Changing a minibinder against an archaeal oxidoreductase subunit

The target is the gamma subunit of 2-oxoacid:ferredoxin oxidoreductase from a Candidatus Bathyarchaeota archaeon: MKNRIEVRIAGYGGQGVVLAGQILGKAAVYDGKNALQTQSYGAEARGSAARSEVIISDGKINFPAVRKCDILVAMNHESLNKHLEALKENGILIVDSTYVKEIPETKAKVYKVPATETAQKTFGASLYANMVMLGALAKITNLVSVEALEKAIKESVPPKNVETNITALKKGLQF

The starting design is a minibinder of 65 residues: EERSVVVRLYRPKGGNYVAIFDPKMDEEEAYRLFKELMESLGVEDEEEIEELFEEFLEELKEMLQ

Predicted starting complex, target first:
Amino acid sequence: MKNRIEVRIAGYGGQGVVLAGQILGKAAVYDGKNALQTQSYGAEARGSAARSEVIISDGKINFPAVRKCDILVAMNHESLNKHLEALKENGILIVDSTYVKEIPETKAKVYKVPATETAQKTFGASLYANMVMLGALAKITNLVSVEALEKAIKESVPPKNVETNITALKKGLQF
Amino acid sequence: EERSVVVRLYRPKGGNYVAIFDPKMDEEEAYRLFKELMESLGVEDEEEIEELFEEFLEELKEMLQ
């Protein structure tokens, strides 16, 4: 793994991008790495842009913002269009293919994950698409262990929701 | 419709450090908060912190859009 890895997770308010970033950051620390999470989220109406950014490093984190990310997770088409320029040329692009049907030409490695469709099919709700996507991120990048993600989920969501979120995470490991 | 930027530093023993940058802050307030954050990250050289703050301001403006 590079000394410093920068992840941007982008979507709309209500798609759980802030929670996903927080869980990723916690998982990195449980795996013995340094982590910092940044979110841009205000008093947003439905449909407003939201993003979370996670910096993970084996060494010192000496700048608390993401300039160009190594990994972009785009939960919808608008987020892809807004943030693609900020993805490094040979980075990793993970999109929710439920909503993202067309991807501009890019040198990034592209992964299409039907996260919202999977969540709807499995749980009857799109709410867990963020955890499906986080599982896919872990599988694709090996940035954090599944064990660390399970621990972070357990400590980040209400106890009654832990099992469902872990199940959603594990569904994401299949992509 | 004002956005804030929240930075969380995760710590193994809990008690996460949290810095909240409000768009109503003037530059002096933002610098003091940024310096505190950088010191929590182990960056203590004030000249380095000042240089990084200029870069951070550009990123902060983008995040507040």

The site centers on a target strand running from Asn34 to Tyr41, with which the binder's first strand pairs through backbone hydrogen bonds. From that strand, binder Tyr10 reaches a target helix bearing Gln22, Gly25, Lys26 and Val29. The binder's helices cover a target loop from Lys60 to Arg67, and the end of its second helix meets target Arg51.

All structures and effects on binding described here come from computation, not measurement. Each round makes one or more changes to the running best and is judged against it.

Round 1. The change is lysine in place of Ser4, a residue of the binder's first strand that only grazes target Gln39, Ser40 and Tyr41. Predicted binding is improved, and Lys4 is carried forward. The lysine makes equally faint contact with the same residues, so the contacts do not explain the gain.

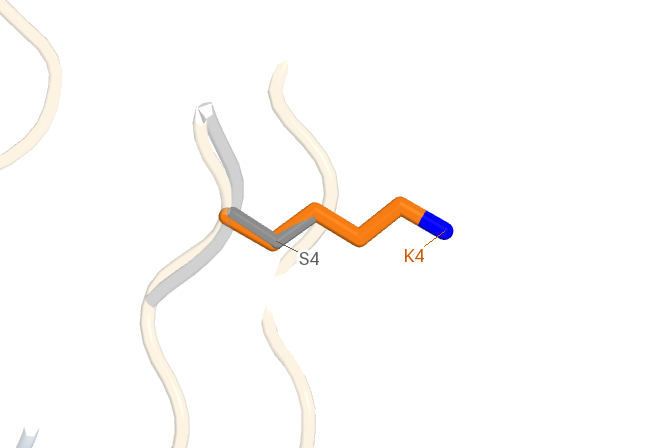
Lysine (orange) in place of Ser4 (gray), with no target residue, blue in other close-ups, near enough to draw. Here and below, any dashes link polar atoms that lie close in one sampled model; some don't hold up in repeat predictions, and the text doesn't count them.

Round 2. Isoleucine goes in place of Val6, which pairs its backbone with target Gln39 and rests against that residue. Predicted binding is essentially unchanged, so valine stays. Isoleucine keeps both interactions, with small shifts in contacts elsewhere. Both side chains are beta-branched and suit a strand, and the extra carbon seems to add little.

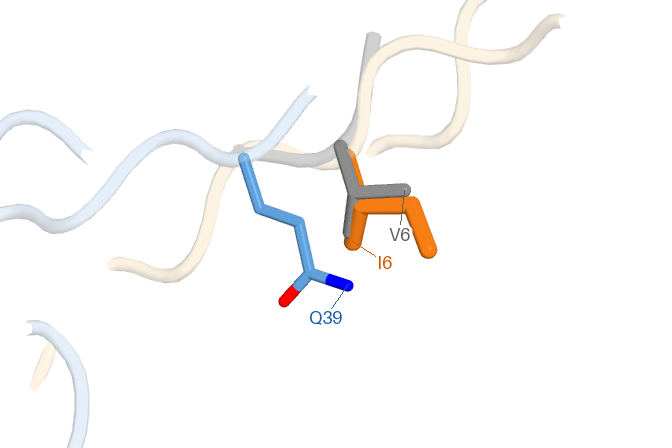
Isoleucine in place of Val6, beside target Gln39.

Round 3. This round puts tryptophan in place of Tyr10, which lies against target Gln22, Gly25, Lys26, Val29 and Gln37 and pairs its backbone with Ala35. The variant is expected to be a weaker binder and is set aside. Tryptophan keeps those contacts, but binder Pro12 loses touch with target Val29. In this setting, the larger ring may disturb the neighboring binder loop.

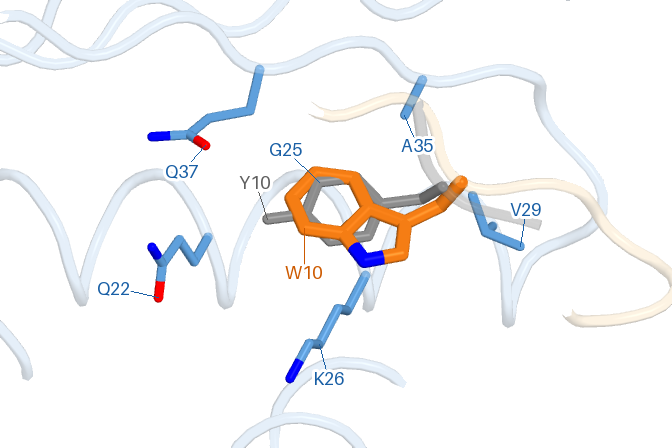
Tryptophan in place of Tyr10, among target Gln22, Gly25, Lys26, Val29, Ala35 and Gln37.

Round 4. Near the end of the binder's second helix, tryptophan goes in place of Met63, which in the running best makes a backbone hydrogen bond to target Ser40. Predicted binding is improved, and Trp63 is kept. The ring lies against target Thr38, Gln39, Ser40, Arg51 and Glu53. This broad contact probably outweighs what is lost, including the salt bridge from binder Glu62 to target Arg51.

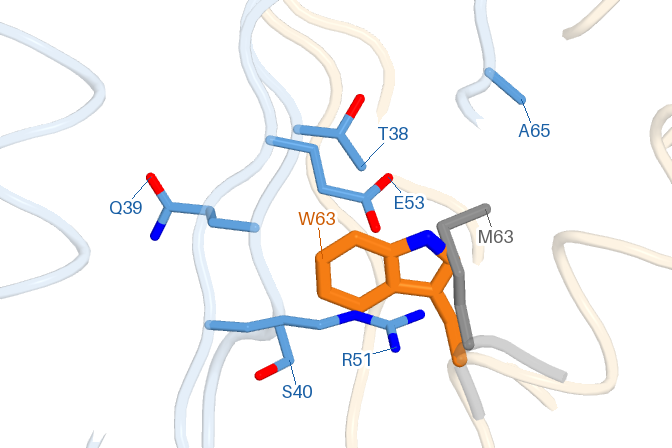
Tryptophan in place of Met63, with target Thr38, Gln39, Ser40, Arg51, Glu53 and Ala65.

Round 5. The binder's strand takes serine in place of Arg8 and tryptophan in place of Tyr10. Arg8 pairs its backbone with target Gln37 and hydrogen-bonds to Gln39, while Tyr10 touches the target helix, Ala35 and Gln37. The result is expected to be a stronger binder, and both changes are carried forward. Strand pairing holds, Ser8 gives up the bond to Gln39, and Trp10 covers target Gln22, Gly25, Lys26 and Gln37. Binder Pro12 gains contact with target Gly32, Lys33 and Asn34. Since tryptophan alone fared worse in round 3, the smaller serine may let the ring and loop settle, but serine is not tested alone and Trp63 is now present too.

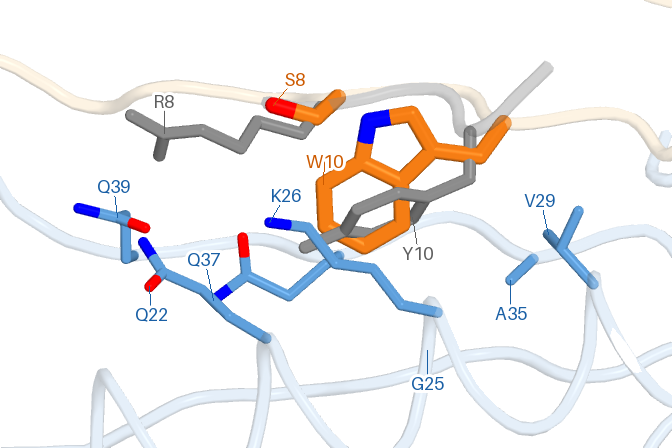
Tryptophan in place of Tyr10 and serine in place of Arg8, with target residues including Gln22, Lys26, Gln37 and Gln39.

Round 6. The changes are leucine in place of Met38, which touches target Pro64 from the first helix, and glycine in place of Leu52, which touches target Phe63 from the second. Predicted binding is reduced, and neither is kept. Leu38 still meets Pro64, but Gly52 hardly reaches Phe63, and binder Leu41 loses contact with Pro64. Glycine removes a side chain and tends to destabilize helices, making it a plausible cause, though the two effects cannot be separated.

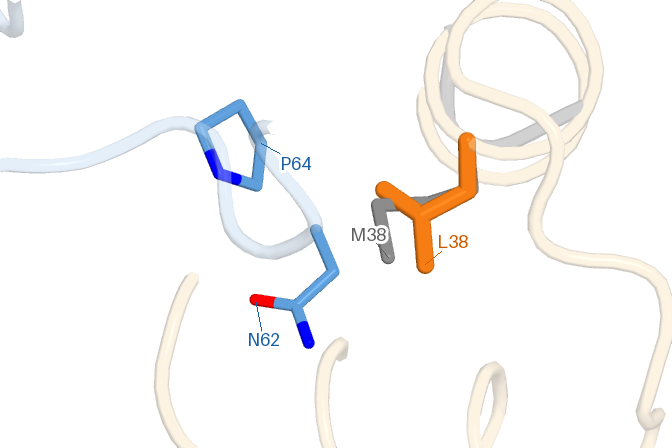
Leucine in place of Met38, near target Asn62 and Pro64.

Round 7. The first helix takes proline in place of Leu37 and histidine in place of Leu41. Both leucines rest on target Pro64, and Leu41 also meets Ile61. This variant is expected to be a far weaker binder and is dropped. Pro37 has no stable target contact, His41 lies against target Lys60 instead, and contacts rearrange elsewhere. Proline lacks the amide hydrogen that helical bonding needs, so a distorted helix may compound the lost packing.

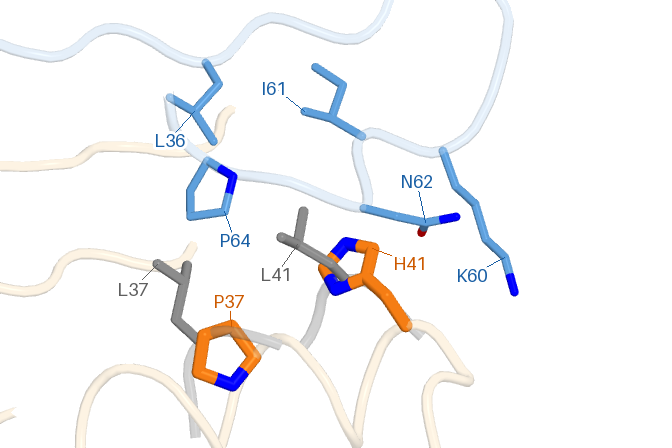
Histidine in place of Leu41 and proline in place of Leu37, with target Leu36, Lys60, Ile61, Asn62 and Pro64.

Round 8. This round combines tyrosine in place of Trp10, phenylalanine in place of Leu52, isoleucine in place of Glu59 and histidine in place of Trp63. On the target, the old residues touch the helix, Phe63, Ala65 and the patch around Thr38 and Arg51, respectively. Predicted binding is greatly reduced, and the running best stands. Phe52 and Ile59 both touch target Phe63. His63 hydrogen-bonds to target Ser40, Arg51 and Glu53 but no longer covers Thr38 and Gln39. Tyr10 misses target Gln22, and binder Pro12 loses target Gly32, Lys33 and Asn34. Removing the large rings is a likely cause, although no change is isolated.

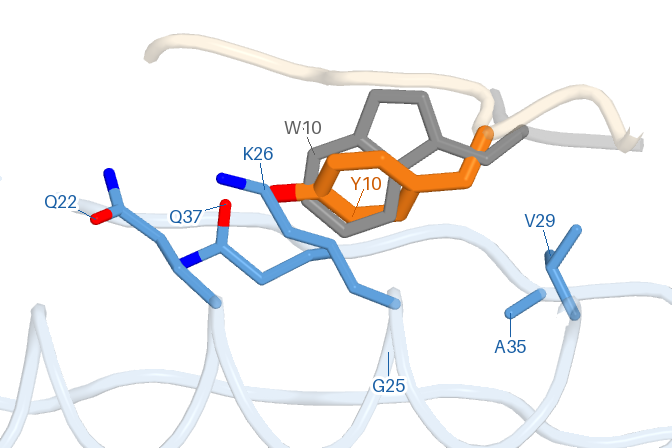
Tyrosine in place of Trp10, with target Gln22, Gly25, Lys26, Val29, Ala35 and Gln37.

Round 9. Asparagine goes in place of Val7, a strand residue that sits against target Leu36. Predicted binding is sharply reduced, so valine remains. Asn7 finds no lasting contact, and the binder shifts on the target. A polar side chain less suited to a strand probably removes a hydrophobic contact that helps position the paired strands.

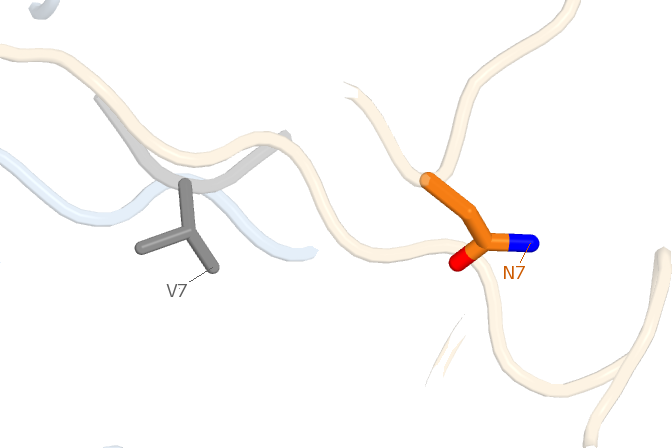
Asparagine in place of Val7, with the old binder laid onto the new pose and no target residue near enough to draw.

Round 10. The change is alanine in place of Pro12, the binder loop residue nestled against target Val29, Gly32, Lys33 and Asn34. The variant is expected to be a weaker binder and is not kept. Ala12 retains only Gly32, although binder Arg11 picks up Asn34. Proline's ring probably provides both contact surface and a constraint on the loop's shape.

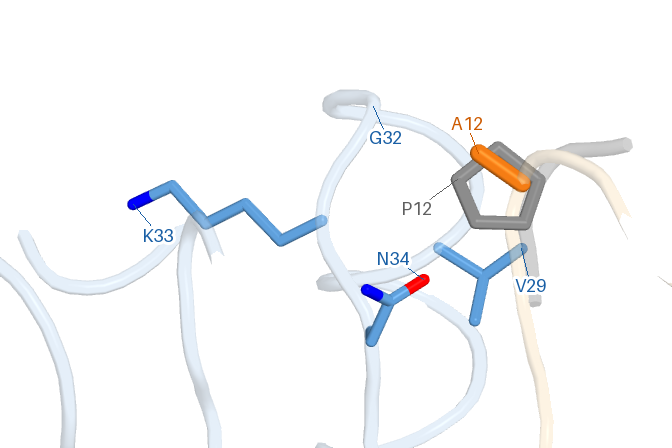
Alanine in place of Pro12, with target Val29, Gly32, Lys33 and Asn34.

Round 11. Isoleucine is tried again in place of Val6, whose contact is now just its backbone pairing with target Gln39. Predicted binding is about the same, and valine stays. Ile6 preserves the pairing and reaches target Tyr41, a reminder that an added contact need not bring a gain.

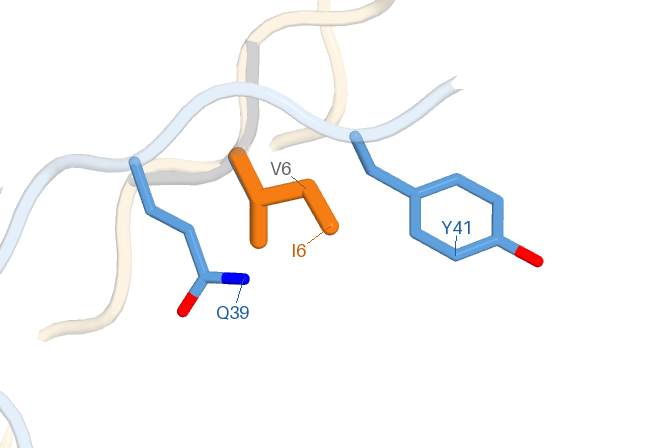
Isoleucine in place of Val6, with target Gln39 and Tyr41.

Round 12. In the second helix, isoleucine goes in place of Phe56, which lies across target Phe63, Pro64 and Ala65. The variant is expected to be a much weaker binder and is discarded. It cannot be placed reliably on the target, so its contacts are uncertain. The smaller, branched side chain presumably cannot replace a flat aromatic ring against this loop.

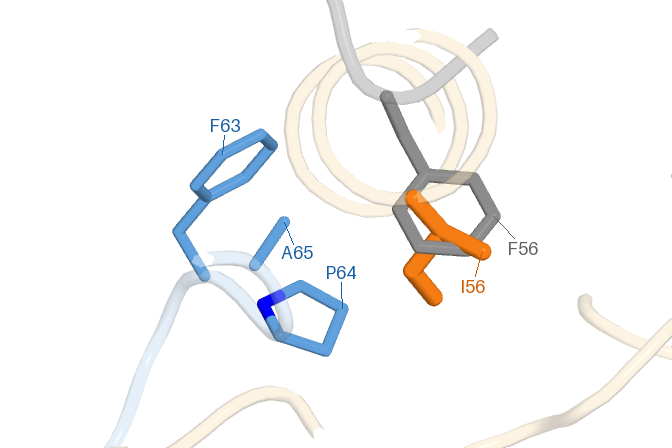
Isoleucine in place of Phe56, with the variant laid onto the earlier design's pose beside target Phe63, Pro64 and Ala65.

Round 13. This round puts alanine in place of Leu41, which contacts target Ile61 and Pro64. Predicted binding is effectively unchanged, and leucine is retained. Ala41 only brushes target Lys60 and Ile61, so leucine's packing appears dispensable. This suggests that the loss in round 7 comes from the change at position 37 or from introducing histidine, more than from removing Leu41.

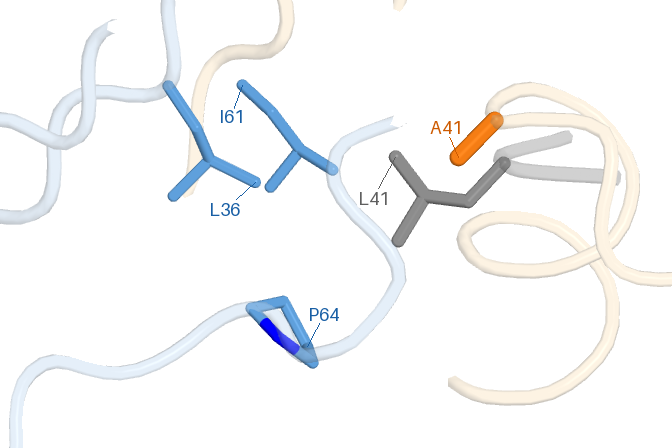
Alanine in place of Leu41, with target Leu36, Ile61 and Pro64.

Round 14. The binder takes arginine in place of Ala30, alanine in place of Ser40, isoleucine in place of Glu59 and aspartate in place of Glu62. The first two old residues have no consistent target contact, Glu59 touches target Ala65, and Glu62 only skims target Arg51. Predicted binding is improved, and all four changes are carried forward. Ile59 spans target Phe63 and Ala65, and Asp62 forms a salt bridge with Arg51, while Arg30 and Ala40 make no regular contact. The added nonpolar packing and charge pairing are plausible reasons, but no single change can take the credit, and Ile59 also appears in the rejected variant of round 8.

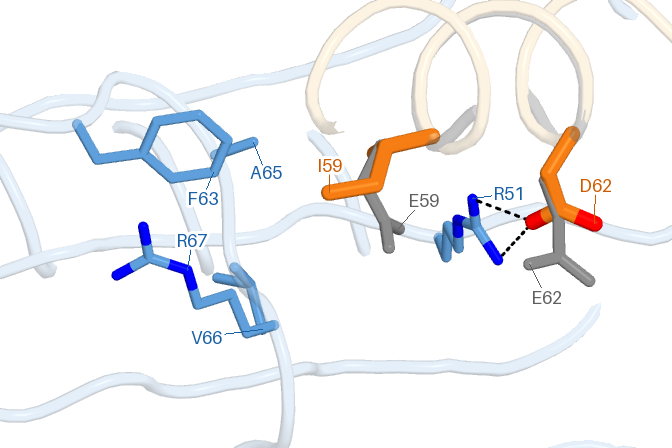
Isoleucine in place of Glu59 and aspartate in place of Glu62, with target Arg51, Phe63, Ala65, Val66 and Arg67.

Round 15. The changes are lysine in place of Glu36, which has no stable target contact, and aspartate in place of Leu52, which leans on target Phe63. Predicted binding is about level, so neither is adopted. Lys36 also lacks a partner, and Asp52 still touches Phe63. Position 52 apparently need not be hydrophobic, perhaps because it is partly exposed to solvent.

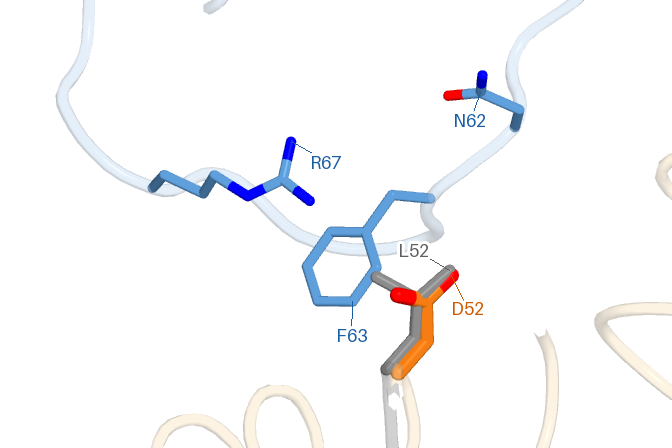
Aspartate in place of Leu52, with target Asn62, Phe63 and Arg67.

Round 16. Isoleucine in place of Val6 is combined with aspartate in place of Leu52. The valine pairs with target Gln39, and the leucine meets target Phe63. Predicted binding is again essentially unchanged, and the running best stands. Both contacts persist and Ile6 adds target Tyr41, consistent with each change being tolerated without clear benefit.

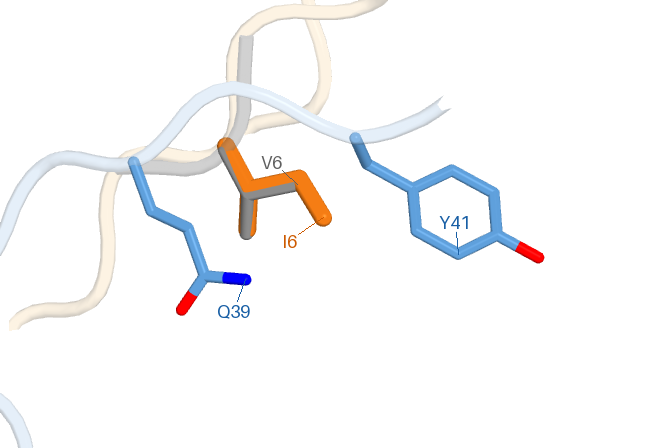
Isoleucine in place of Val6, next to target Gln39 and Tyr41.

The best design overall comes from round 14 and differs from the start by Lys4, Ser8, Trp10, Arg30, Ala40, Ile59, Asp62 and Trp63. It is expected to be a far stronger binder than the starting design, and its interface is predicted with confidence.

Its sequence is: EERKVVVSLWRPKGGNYVAIFDPKMDEEERYRLFKELMEALGVEDEEEIEELFEEFLEILKDWLQ

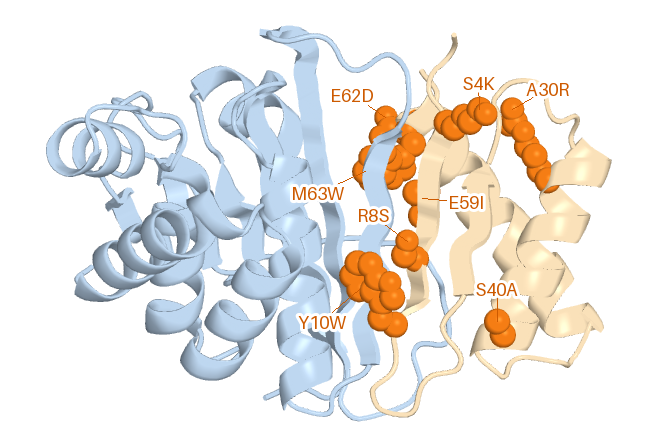
The whole final complex, with the target in pale blue, the binder in pale orange and the side chains that differ from the start as orange spheres.

Against this target, the predictions favor a binder strand whose positions 4, 6, 8 and 10 pair with the backbone of target Tyr41, Gln39, Gln37 and Ala35. Lysine is preferred to serine at 4, valine or isoleucine serves at 6, and a nonpolar valine at 7 suits target Leu36. Tryptophan at 10 is favored against the target helix when accompanied by serine at 8, and proline at 12 fits the adjoining target loop.

On the binder's helices, the predictions favor nonpolar cover for target Phe63, Pro64 and Ala65, with an aromatic Phe56 at the center and Phe34, Leu37, Met38 and Ile59 around it. They also favor a broad tryptophan ring at binder position 63, over target Thr38, Gln39, Arg51 and Glu53, and an aspartate at 62 may help by pairing with Arg51. Binder positions 41 and 52 are more forgiving, accepting alanine and aspartate respectively.

The changes to avoid are polar asparagine at 7, alanine at 12 and replacing the ring at 56 with isoleucine. On the less direct evidence of combined changes, the predictions also argue against proline or glycine within the contacting helices, and against giving up both tryptophans.